# Antibody mutations against PqqD

The target is the bacterial pyrroloquinoline quinone biosynthesis protein PqqD: MLNKKLKLSPSVLKRFEPSVGYCFYNARNKACINTDYTSGTIVAALDGTLSVKEVLDILLENNKDVSSETLKEKLVNIFETLLKEEFLDEID

The starting antibody Fv, numbered sequentially along each chain, is: VH: QVQLKESGPDLVQPSQTLSLTCTVSGFSVTSNSVHWVRQPPGKGLEWVGTLRVDGSPYYNSALKSRLSISRDTSKNQVFLKLSSLETEDTAMYYCTRLEVPFLFVAYFDYWGQGTSVTVSS VL: DIQMTQTTSSLSASLGDRVTFSCRASQDIDDDLNWYQQKPDGTVKLLIFYAHVLESGVPSRFSGSGSGTDYSLTIANLEQEDFATYFCQQDYNYPWTFGSGTKLEIK

The two are predicted to dock like this:
Amino acid sequence: MLNKKLKLSPSVLKRFEPSVGYCFYNARNKACINTDYTSGTIVAALDGTLSVKEVLDILLENNKDVSSETLKEKLVNIFETLLKEEFLDEID
Amino acid sequence: QVQLKESGPDLVQPSQTLSLTCTVSGFSVTSNSVHWVRQPPGKGLEWVGTLRVDGSPYYNSALKSRLSISRDTSKNQVFLKLSSLETEDTAMYYCTRLEVPFLFVAYFDYWGQGTSVTVSS
Amino acid sequence: DIQMTQTTSSLSASLGDRVTFSCRASQDIDDDLNWYQQKPDGTVKLLIFYAHVLESGVPSRFSGSGSGTDYSLTIANLEQEDFATYFCQQDYNYPWTFGSGTKLEIK
Repeated sequence: MLNKKLKLSPSVLKRFEPSVGYCFYNARNKACINTDYTSGTIVAALDGTLSVKEVLDILLENNKDVSSETLKEKLVNIFETLLKEEFLDEID
Repeated sequence: QVQLKESGPDLVQPSQTLSLTCTVSGFSVTSNSVHWVRQPPGKGLEWVGTLRVDGSPYYNSALKSRLSISRDTSKNQVFLKLSSLETEDTAMYYCTRLEVPFLFVAYFDYWGQGTSVTVSS
Repeated sequence: DIQMTQTTSSLSASLGDRVTFSCRASQDIDDDLNWYQQKPDGTVKLLIFYAHVLESGVPSRFSGSGSGTDYSLTIANLEQEDFATYFCQQDYNYPWTFGSGTKLEIK
């Protein structure tokens, strides 16, 4: 996972909903997910330029009292789910 | 329907290796990580460790030197091996599913029934 | 490691009562606090996550509150199935740790 570069799928529409956070709709499979503001901001910004490791390093810099192993656990789980639901594409 | 079920021996001797199996249905062990948690008699719960969805392990430091967690993705099973058993390893052992809906939120939403393990000579 | 303290080991209450369980973390855990129910047969069920969010299928008589280091679980209008052990767990930092539990017994 950490070596992968991820991009929000071009089939995904995103909207910010003030009472919820982000809503993502995948036109390819008609799936919809809602995220909190922080998670949605990260996902919406994925454009294939950063590896998962680089995203983790940025998050660790902004969350210094959270251990790398804790944040890695949470990040890998979310990204694996979004890959399997086709909200994210892997860039080789 | 999500289910987890622990299986293995209920009585083992000190210095032996404990081998437990968590059999999972309703989700893939490559989609959600499975964690092991144990409870000694009359005591609280202790997080043991996990095999992450990408296959990398992470263990409680107190057990790390004796612990191995692995999986068989084709059978949708997770395995725990704990070597050099001591009587203090007597506990109820659970496998449980981690759910992470948001980046900073994680919880164990489904648990196995637990399997009781006694370490005694 | 983050210690989770449930100072009360047991509570006695009657059907229909309101009870509150307390949980204290050794540091601020930013609402990364989950509540579980353990029945006498050993089965474990998630009740509340993120300090206050009720898990799907859990009755509305359960609620969570608190912040920082101090958290509470409340059960209103106790029913027979609610007599169990309740424990908290933090997911803020590894190793994830649990409180020792508070057993709810029928009076």

Every structure and effect on binding described here comes from computation rather than experiment.

## Design 1: heavy-chain S33→R and Y58→W, light-chain Y94→L

Heavy-chain S33 hydrogen-bonds to target E73, and heavy-chain Y58 rests against target E69. Light-chain Y94 lies along target E69, T70 and E73, hydrogen-bonding to E73 and, through its backbone, to T70.

Predicted affinity falls sharply, so the starting antibody remains the incumbent, the best design so far. No reliable pose emerges. Arginine could complement E73 in charge but may be too long to replace serine, although no mutation is tested alone here.

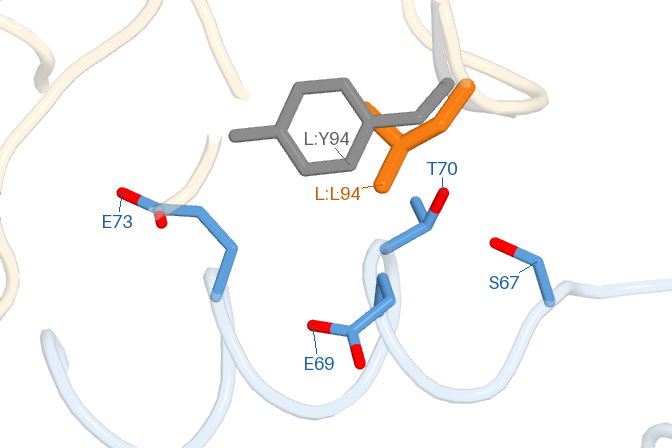
Light-chain Y94→L overlaid on the incumbent's pose near target S67, E69, T70 and E73, with the old side chain gray, the new one orange and the target blue. Only one of the repeated predictions is pictured each time, with dashes for its possible hydrogen bonds; the text goes by what most predictions agree on, which may be fewer bonds.

## Design 2: heavy-chain F102→Y and L103→I, light-chain N93→S

In heavy-chain CDR-H3, F102 contacts target T35 and D36, while L103 nestles among target L59, L71, L75 and I78 and bonds through its backbone to S39. Light-chain N93 touches target V66 and hydrogen-bonds to the backbone of D65 and S67.

The modelled interaction gets much weaker, and the incumbent stays. The pose is uncertain, but a shorter serine might fail to reach the target loop that asparagine holds.

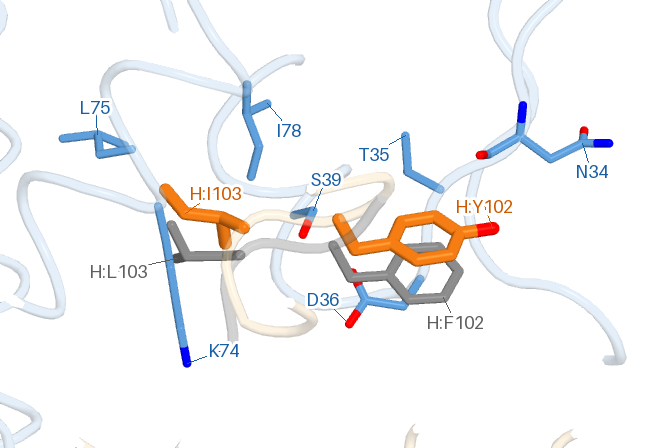
Heavy-chain L103→I and F102→Y overlaid on the incumbent's pose near target T35, D36, S39, L75 and I78.

## Design 3: heavy-chain L103→F, light-chain Y92→W and Y94→R

Heavy-chain L103 occupies the target's hydrophobic patch. Light-chain Y92 hydrogen-bonds to target D65 and leans on D65 and V66, while Y94 covers target E69, T70 and E73.

The combination is expected to reduce affinity greatly and is dropped. Its placement is unresolved. Larger rings at heavy-chain 103 and light-chain 92 could crowd the interface, though the arginine may also contribute.

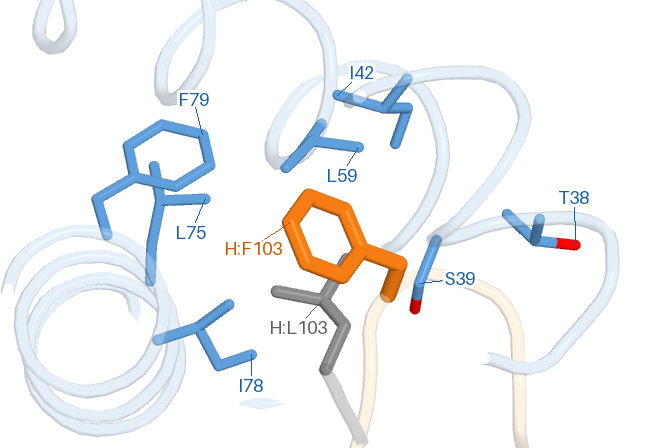
Heavy-chain L103→F among target S39, I42, L59, L75 and I78.

## Design 4: heavy-chain Y58→N

Heavy-chain Y58, in CDR-H2, lays its ring against target E69.

With asparagine there, predicted affinity falls, and tyrosine is kept. No dependable pose results, but this single mutation suggests that the ring matters. A small amide offers much less surface to a glutamate's methylene groups.

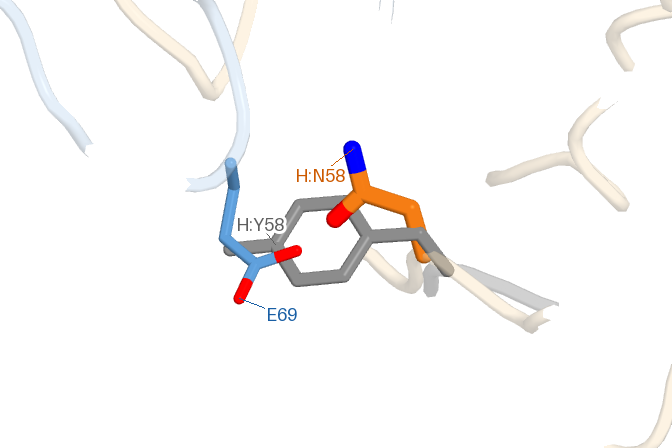
Heavy-chain Y58→N beside target E69.

## Design 5: heavy-chain S56→Q and L103→Y

Heavy-chain S56 only grazes target K72, whereas L103 is surrounded by target leucines and I78.

A large drop in predicted affinity leaves the incumbent in place, and the new contacts cannot be trusted. Tyrosine would bring bulk and a hydroxyl into nonpolar surroundings, but the longer side chain at 56 could also be responsible.

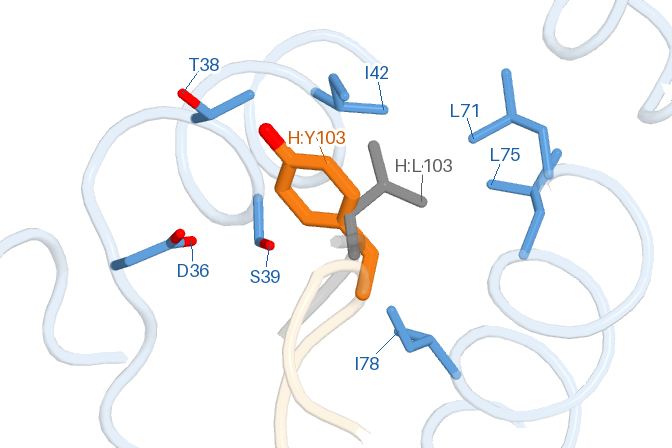
Heavy-chain L103→Y overlaid on the incumbent's pose near target S39, I42, L71, L75 and I78.

## Design 6: heavy-chain S31→P and S33→R

These CDR-H1 serines hydrogen-bond to the target, S31 to K84 and S33 to E73.

The modelled interaction becomes far weaker, and neither mutation is kept. No convincing pose forms. Proline removes a hydroxyl and constrains the loop, while the recurrence of S33→R from design 1 raises suspicion of arginine without proving it responsible.

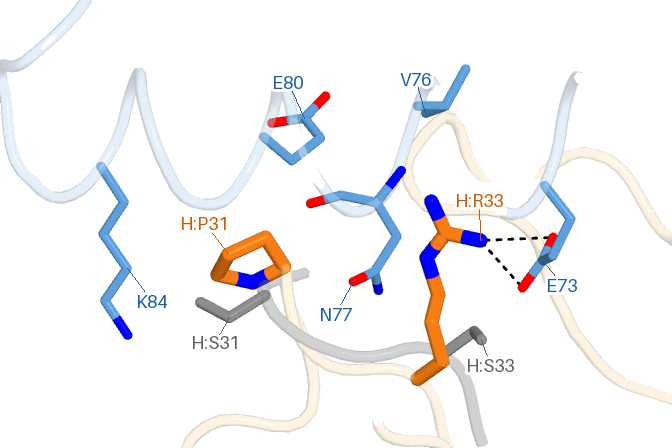
Heavy-chain S33→R and S31→P near target E73, N77, E80 and K84.

## Design 7: heavy-chain F102→Y and L103→I

This pair from design 2 returns with light-chain N93 intact. Heavy-chain F102 starts against target T35 and D36, and L103 against target L59, L71, L75 and I78.

Predicted affinity rises, making this the incumbent. Heavy-chain Y102 keeps the old ring's partners. I103 retains the backbone bond to target S39 and now packs against S39, I42, L75 and I78, while heavy-chain S33 gains a hydrogen bond to target N77. Isoleucine's earlier branching may fit the patch better, though the credit belongs to the pair. The comparison also isolates light-chain N93→S as the damaging mutation in design 2.

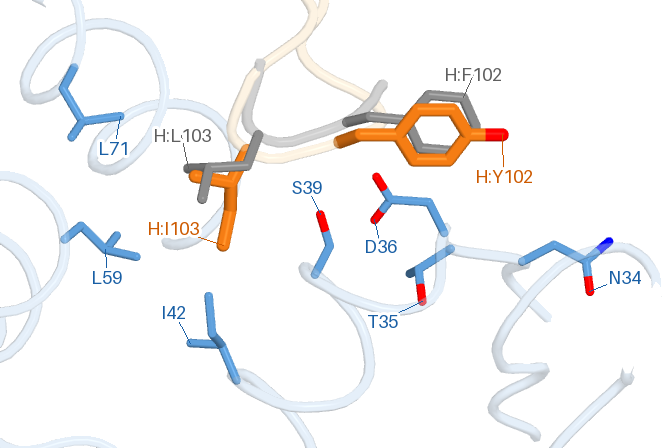
Heavy-chain L103→I and F102→Y near target T35, D36, S39, I42, L59 and L71.

## Design 8: light-chain D32→N

Light-chain D32, in CDR-L1, forms a salt bridge with target K74.

Removing its charge is expected to enhance affinity, and the mutation joins the incumbent. N32 makes only marginal contact with K74, while light-chain N93 gains a hydrogen bond to target S67. Light-chain D91 already pairs with K74, so another carboxylate may cost more to strip of water than it returns.

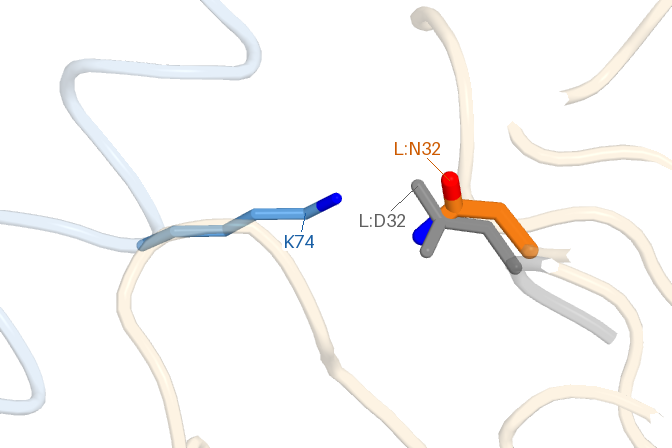
Light-chain D32→N beside target K74.

## Design 9: heavy-chain N32→Y and R52→S, light-chain Y94→L

Heavy-chain N32 brushes target N77. Heavy-chain R52 forms salt bridges with target E69 and E73 but also presses against the positively charged K72. Light-chain Y94 spans target E69, T70 and E73.

The modelled interaction gets stronger, and all three mutations carry forward. Heavy-chain Y32 lightly touches target T81, and S52 hydrogen-bonds to target E73. Light-chain L94 loses E73 but keeps the packing on E69 and T70 and the backbone bond to T70. Heavy-chain S31 gives up its bond to target K84. Relief of repulsion from K72 may outweigh the lost salt bridges, although the mutations' effects cannot be separated.

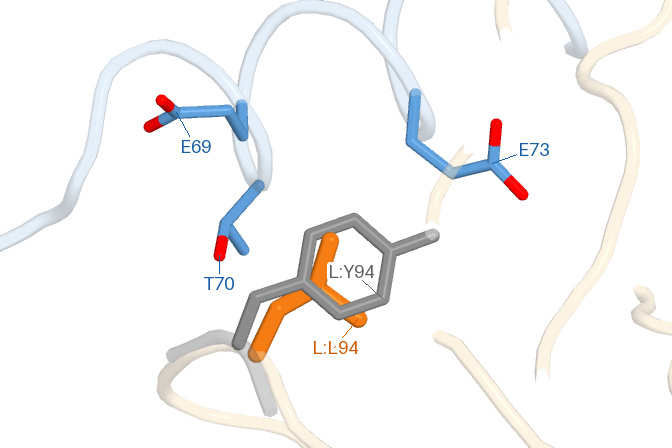
Light-chain Y94→L beside target E69, T70 and E73.

## Design 10: heavy-chain S56→L

In the incumbent, heavy-chain S56 now hydrogen-bonds to target K72.

Predicted affinity falls steeply, so serine stays. There is no reliable pose, but leucine cannot accept a hydrogen bond and adds nonpolar bulk beside a charge. The polar glutamine in design 5 also accompanied a loss, so size may matter too.

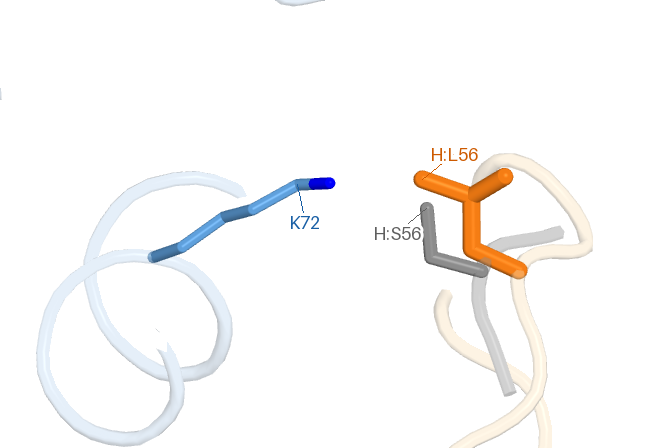
Heavy-chain S56→L overlaid on the incumbent's pose beside target K72.

## Design 11: heavy-chain S31→F, light-chain Y92→R

Heavy-chain S31 bonds through its backbone to target T81, and light-chain Y92 rests on target D65 and V66.

These mutations are expected to reduce affinity substantially and are discarded. The complex cannot be placed with confidence. Phenylalanine might crowd the target helix, or arginine might cover V66 less well than a flat ring does.

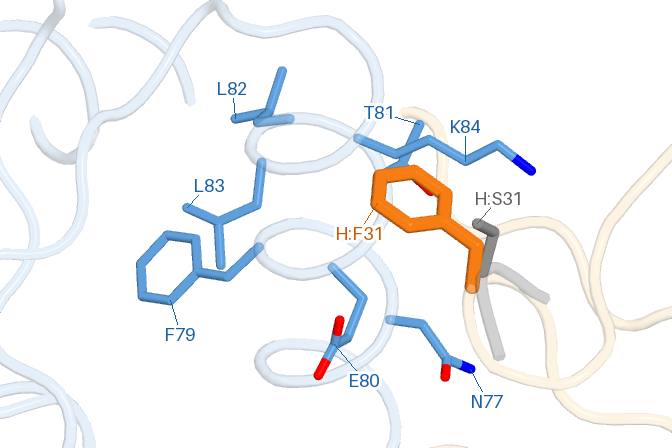
Heavy-chain S31→F overlaid on the incumbent's pose near target N77, E80, T81 and K84.

## Design 12: heavy-chain Y58→N, light-chain D91→Y

Heavy-chain Y58 contacts target E69. Light-chain D91 holds target K74 through both a salt bridge and a backbone hydrogen bond.

The incumbent stands, as the modelled interaction gets far weaker and the pose becomes uncertain. Y58→N was already unfavorable alone. D91→Y plausibly adds to the loss by removing K74's remaining acidic partner.

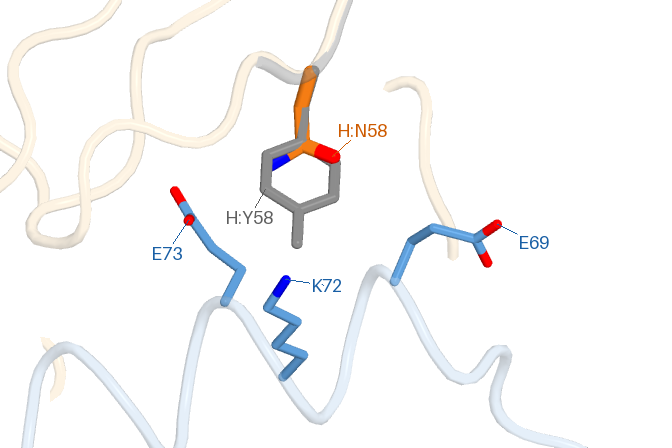
Heavy-chain Y58→N overlaid on the incumbent's pose near target E69, K72 and E73.

## Design 13: heavy-chain S28→G and S33→N, light-chain N32→H

Heavy-chain S33 hydrogen-bonds to target E73 and N77. Heavy-chain S28 only skims target K84, as light-chain N32 does target K74.

Predicted affinity falls a long way, and nothing carries forward. No trustworthy contacts are available. S33 has the most to lose, and even asparagine may be too large there, but glycine's flexibility or histidine's bulk could also matter.

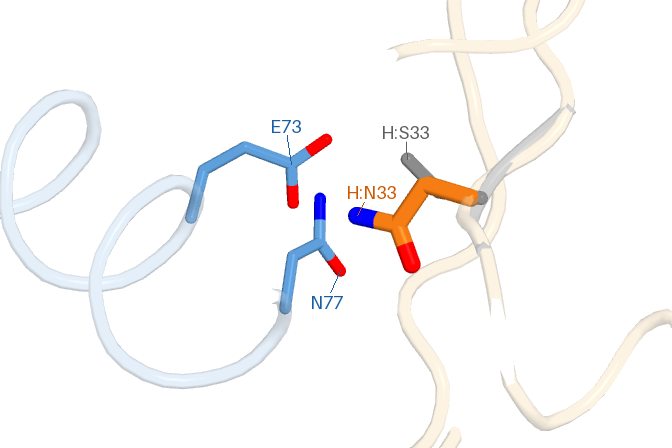
Heavy-chain S33→N overlaid on the incumbent's pose beside target E73 and N77.

## Design 14: heavy-chain L98→I

Heavy-chain L98, near the start of CDR-H3, packs against target E73.

The modelled interaction gets weaker, so leucine is retained. I98 loses the E73 contact and makes only glancing contact with target N77. Branching nearer the backbone probably withdraws the surface that met the glutamate, a reminder that these isomers are not interchangeable.

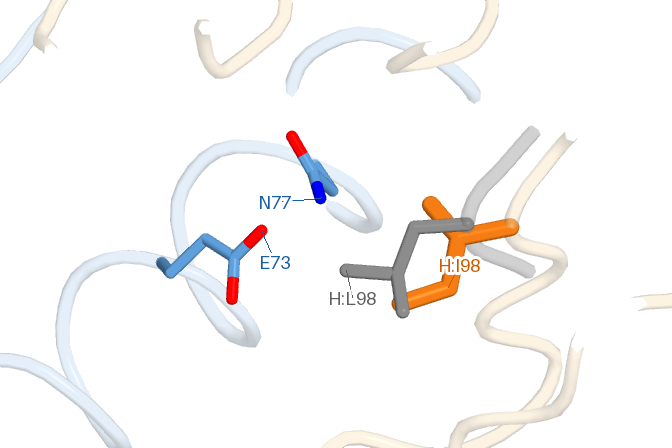
Heavy-chain L98→I near target E73 and N77.

## Design 15: heavy-chain S28→N and Y102→M, light-chain L94→Y

Heavy-chain S28 grazes target K84, and Y102 lies against target T35, D36 and S39. Light-chain L94 contacts target E69 and T70.

This set is expected to reduce affinity sharply, leaving the incumbent unchanged. Heavy-chain N28 has no persistent partner, and M102 keeps only target D36. Light-chain Y94 regains packing on target E73 without its former hydrogen bond there, and light-chain W96 loses contact with target T70. Losing the broad ring at heavy-chain 102 is a plausible cause, though it is not isolated.

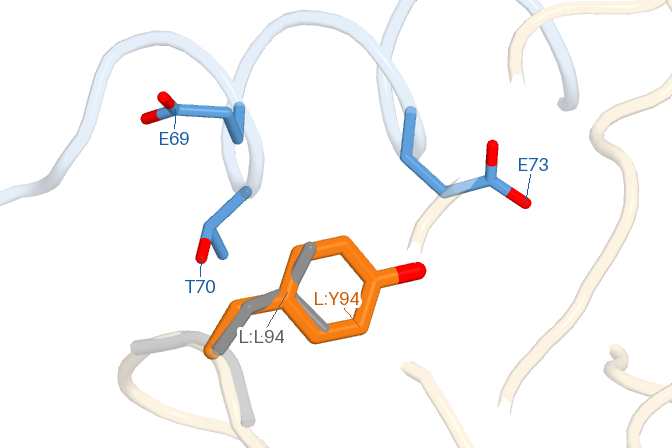
Light-chain L94→Y beside target E69, T70 and E73.

## Design 16: heavy-chain V29→L and E99→K, light-chain H52→Y

These residues sit in CDR-H1, CDR-H3 and CDR-L2, respectively, and none touches the target consistently.

Predicted affinity rises, and this design becomes the incumbent. The new side chains also lack steady target contacts, and light-chain W96 loses its packing on target T70, so contacts do not explain the gain. An indirect effect on loop shape or overall charge is possible.

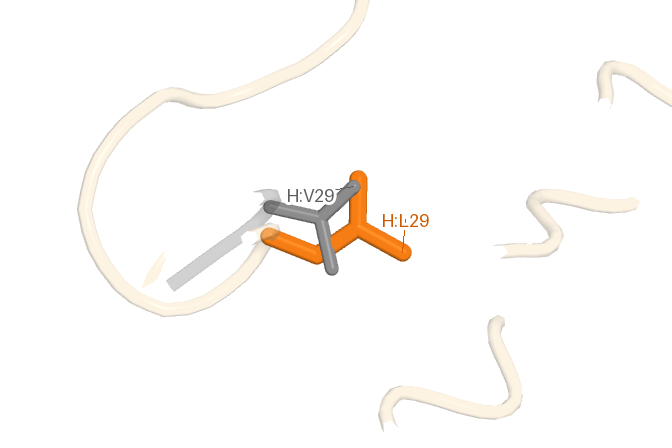
Heavy-chain V29→L, with no target residue close enough to be drawn.

## Design 17: heavy-chain Y32→F, V105→D and A106→R

Heavy-chain Y32 lightly touches target N77 and T81. In CDR-H3, V105 brushes target K74, and A106 packs against it.

The modelled interaction gets much weaker, and the incumbent is kept. No reliable pose forms. Arginine would put a large positive group beside K74, while aspartate could be costly to bury, but neither is tested separately.

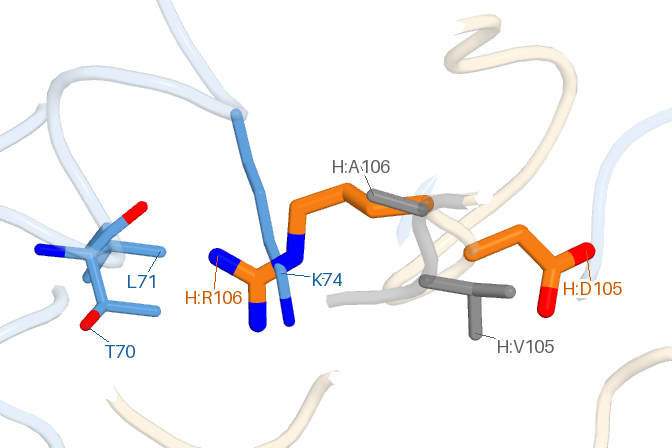
Heavy-chain A106→R and V105→D overlaid on the incumbent's pose near target T70, L71 and K74.

## The resulting antibody

Design 16 is the best overall, with a confidently modelled interface and far higher predicted affinity than the start. It carries heavy-chain V29→L, N32→Y, R52→S, E99→K, F102→Y and L103→I, plus light-chain D32→N, H52→Y and Y94→L.

Its sequences are: VH: QVQLKESGPDLVQPSQTLSLTCTVSGFSLTSYSVHWVRQPPGKGLEWVGTLSVDGSPYYNSALKSRLSISRDTSKNQVFLKLSSLETEDTAMYYCTRLKVPYIFVAYFDYWGQGTSVTVSS VL: DIQMTQTTSSLSASLGDRVTFSCRASQDIDDNLNWYQQKPDGTVKLLIFYAYVLESGVPSRFSGSGSGTDYSLTIANLEQEDFATYFCQQDYNLPWTFGSGTKLEIK

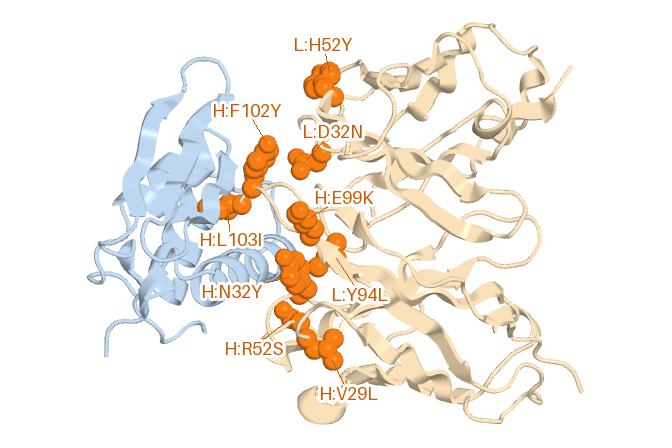
The final complex, with the target pale blue, the antibody pale orange and side chains that differ from the start as orange spheres.

## What PqqD wants from a binder

The predictions favor an aliphatic side chain at heavy-chain 103, isoleucine in the best design, against target I42, L75 and I78. Its aromatic neighbors, heavy-chain Y102 and F104, cover target T35 and D36, and N63 and L71, respectively.

Along the target helix carrying K72, E73 and N77, they favor small hydrogen-bonding residues: serines at heavy-chain 33, 52 and 56, alongside H35. Heavy-chain Y58 and L98 supply packing against the glutamates. Target K74 appears best served by light-chain D91, with neutral asparagine at light-chain 32 and a small alanine at heavy-chain 106. Light-chain Y92, N93 and L94 hold the target stretch from D65 to T70.

The clearest mutations to avoid are heavy-chain S56→L, Y58→N and L98→I, and light-chain N93→S. On evidence from combined mutations only, the predictions also disfavor aromatics at heavy-chain 103, larger residues at heavy-chain 33, loss of the ring at heavy-chain 102, and replacement of light-chain D91 or Y92.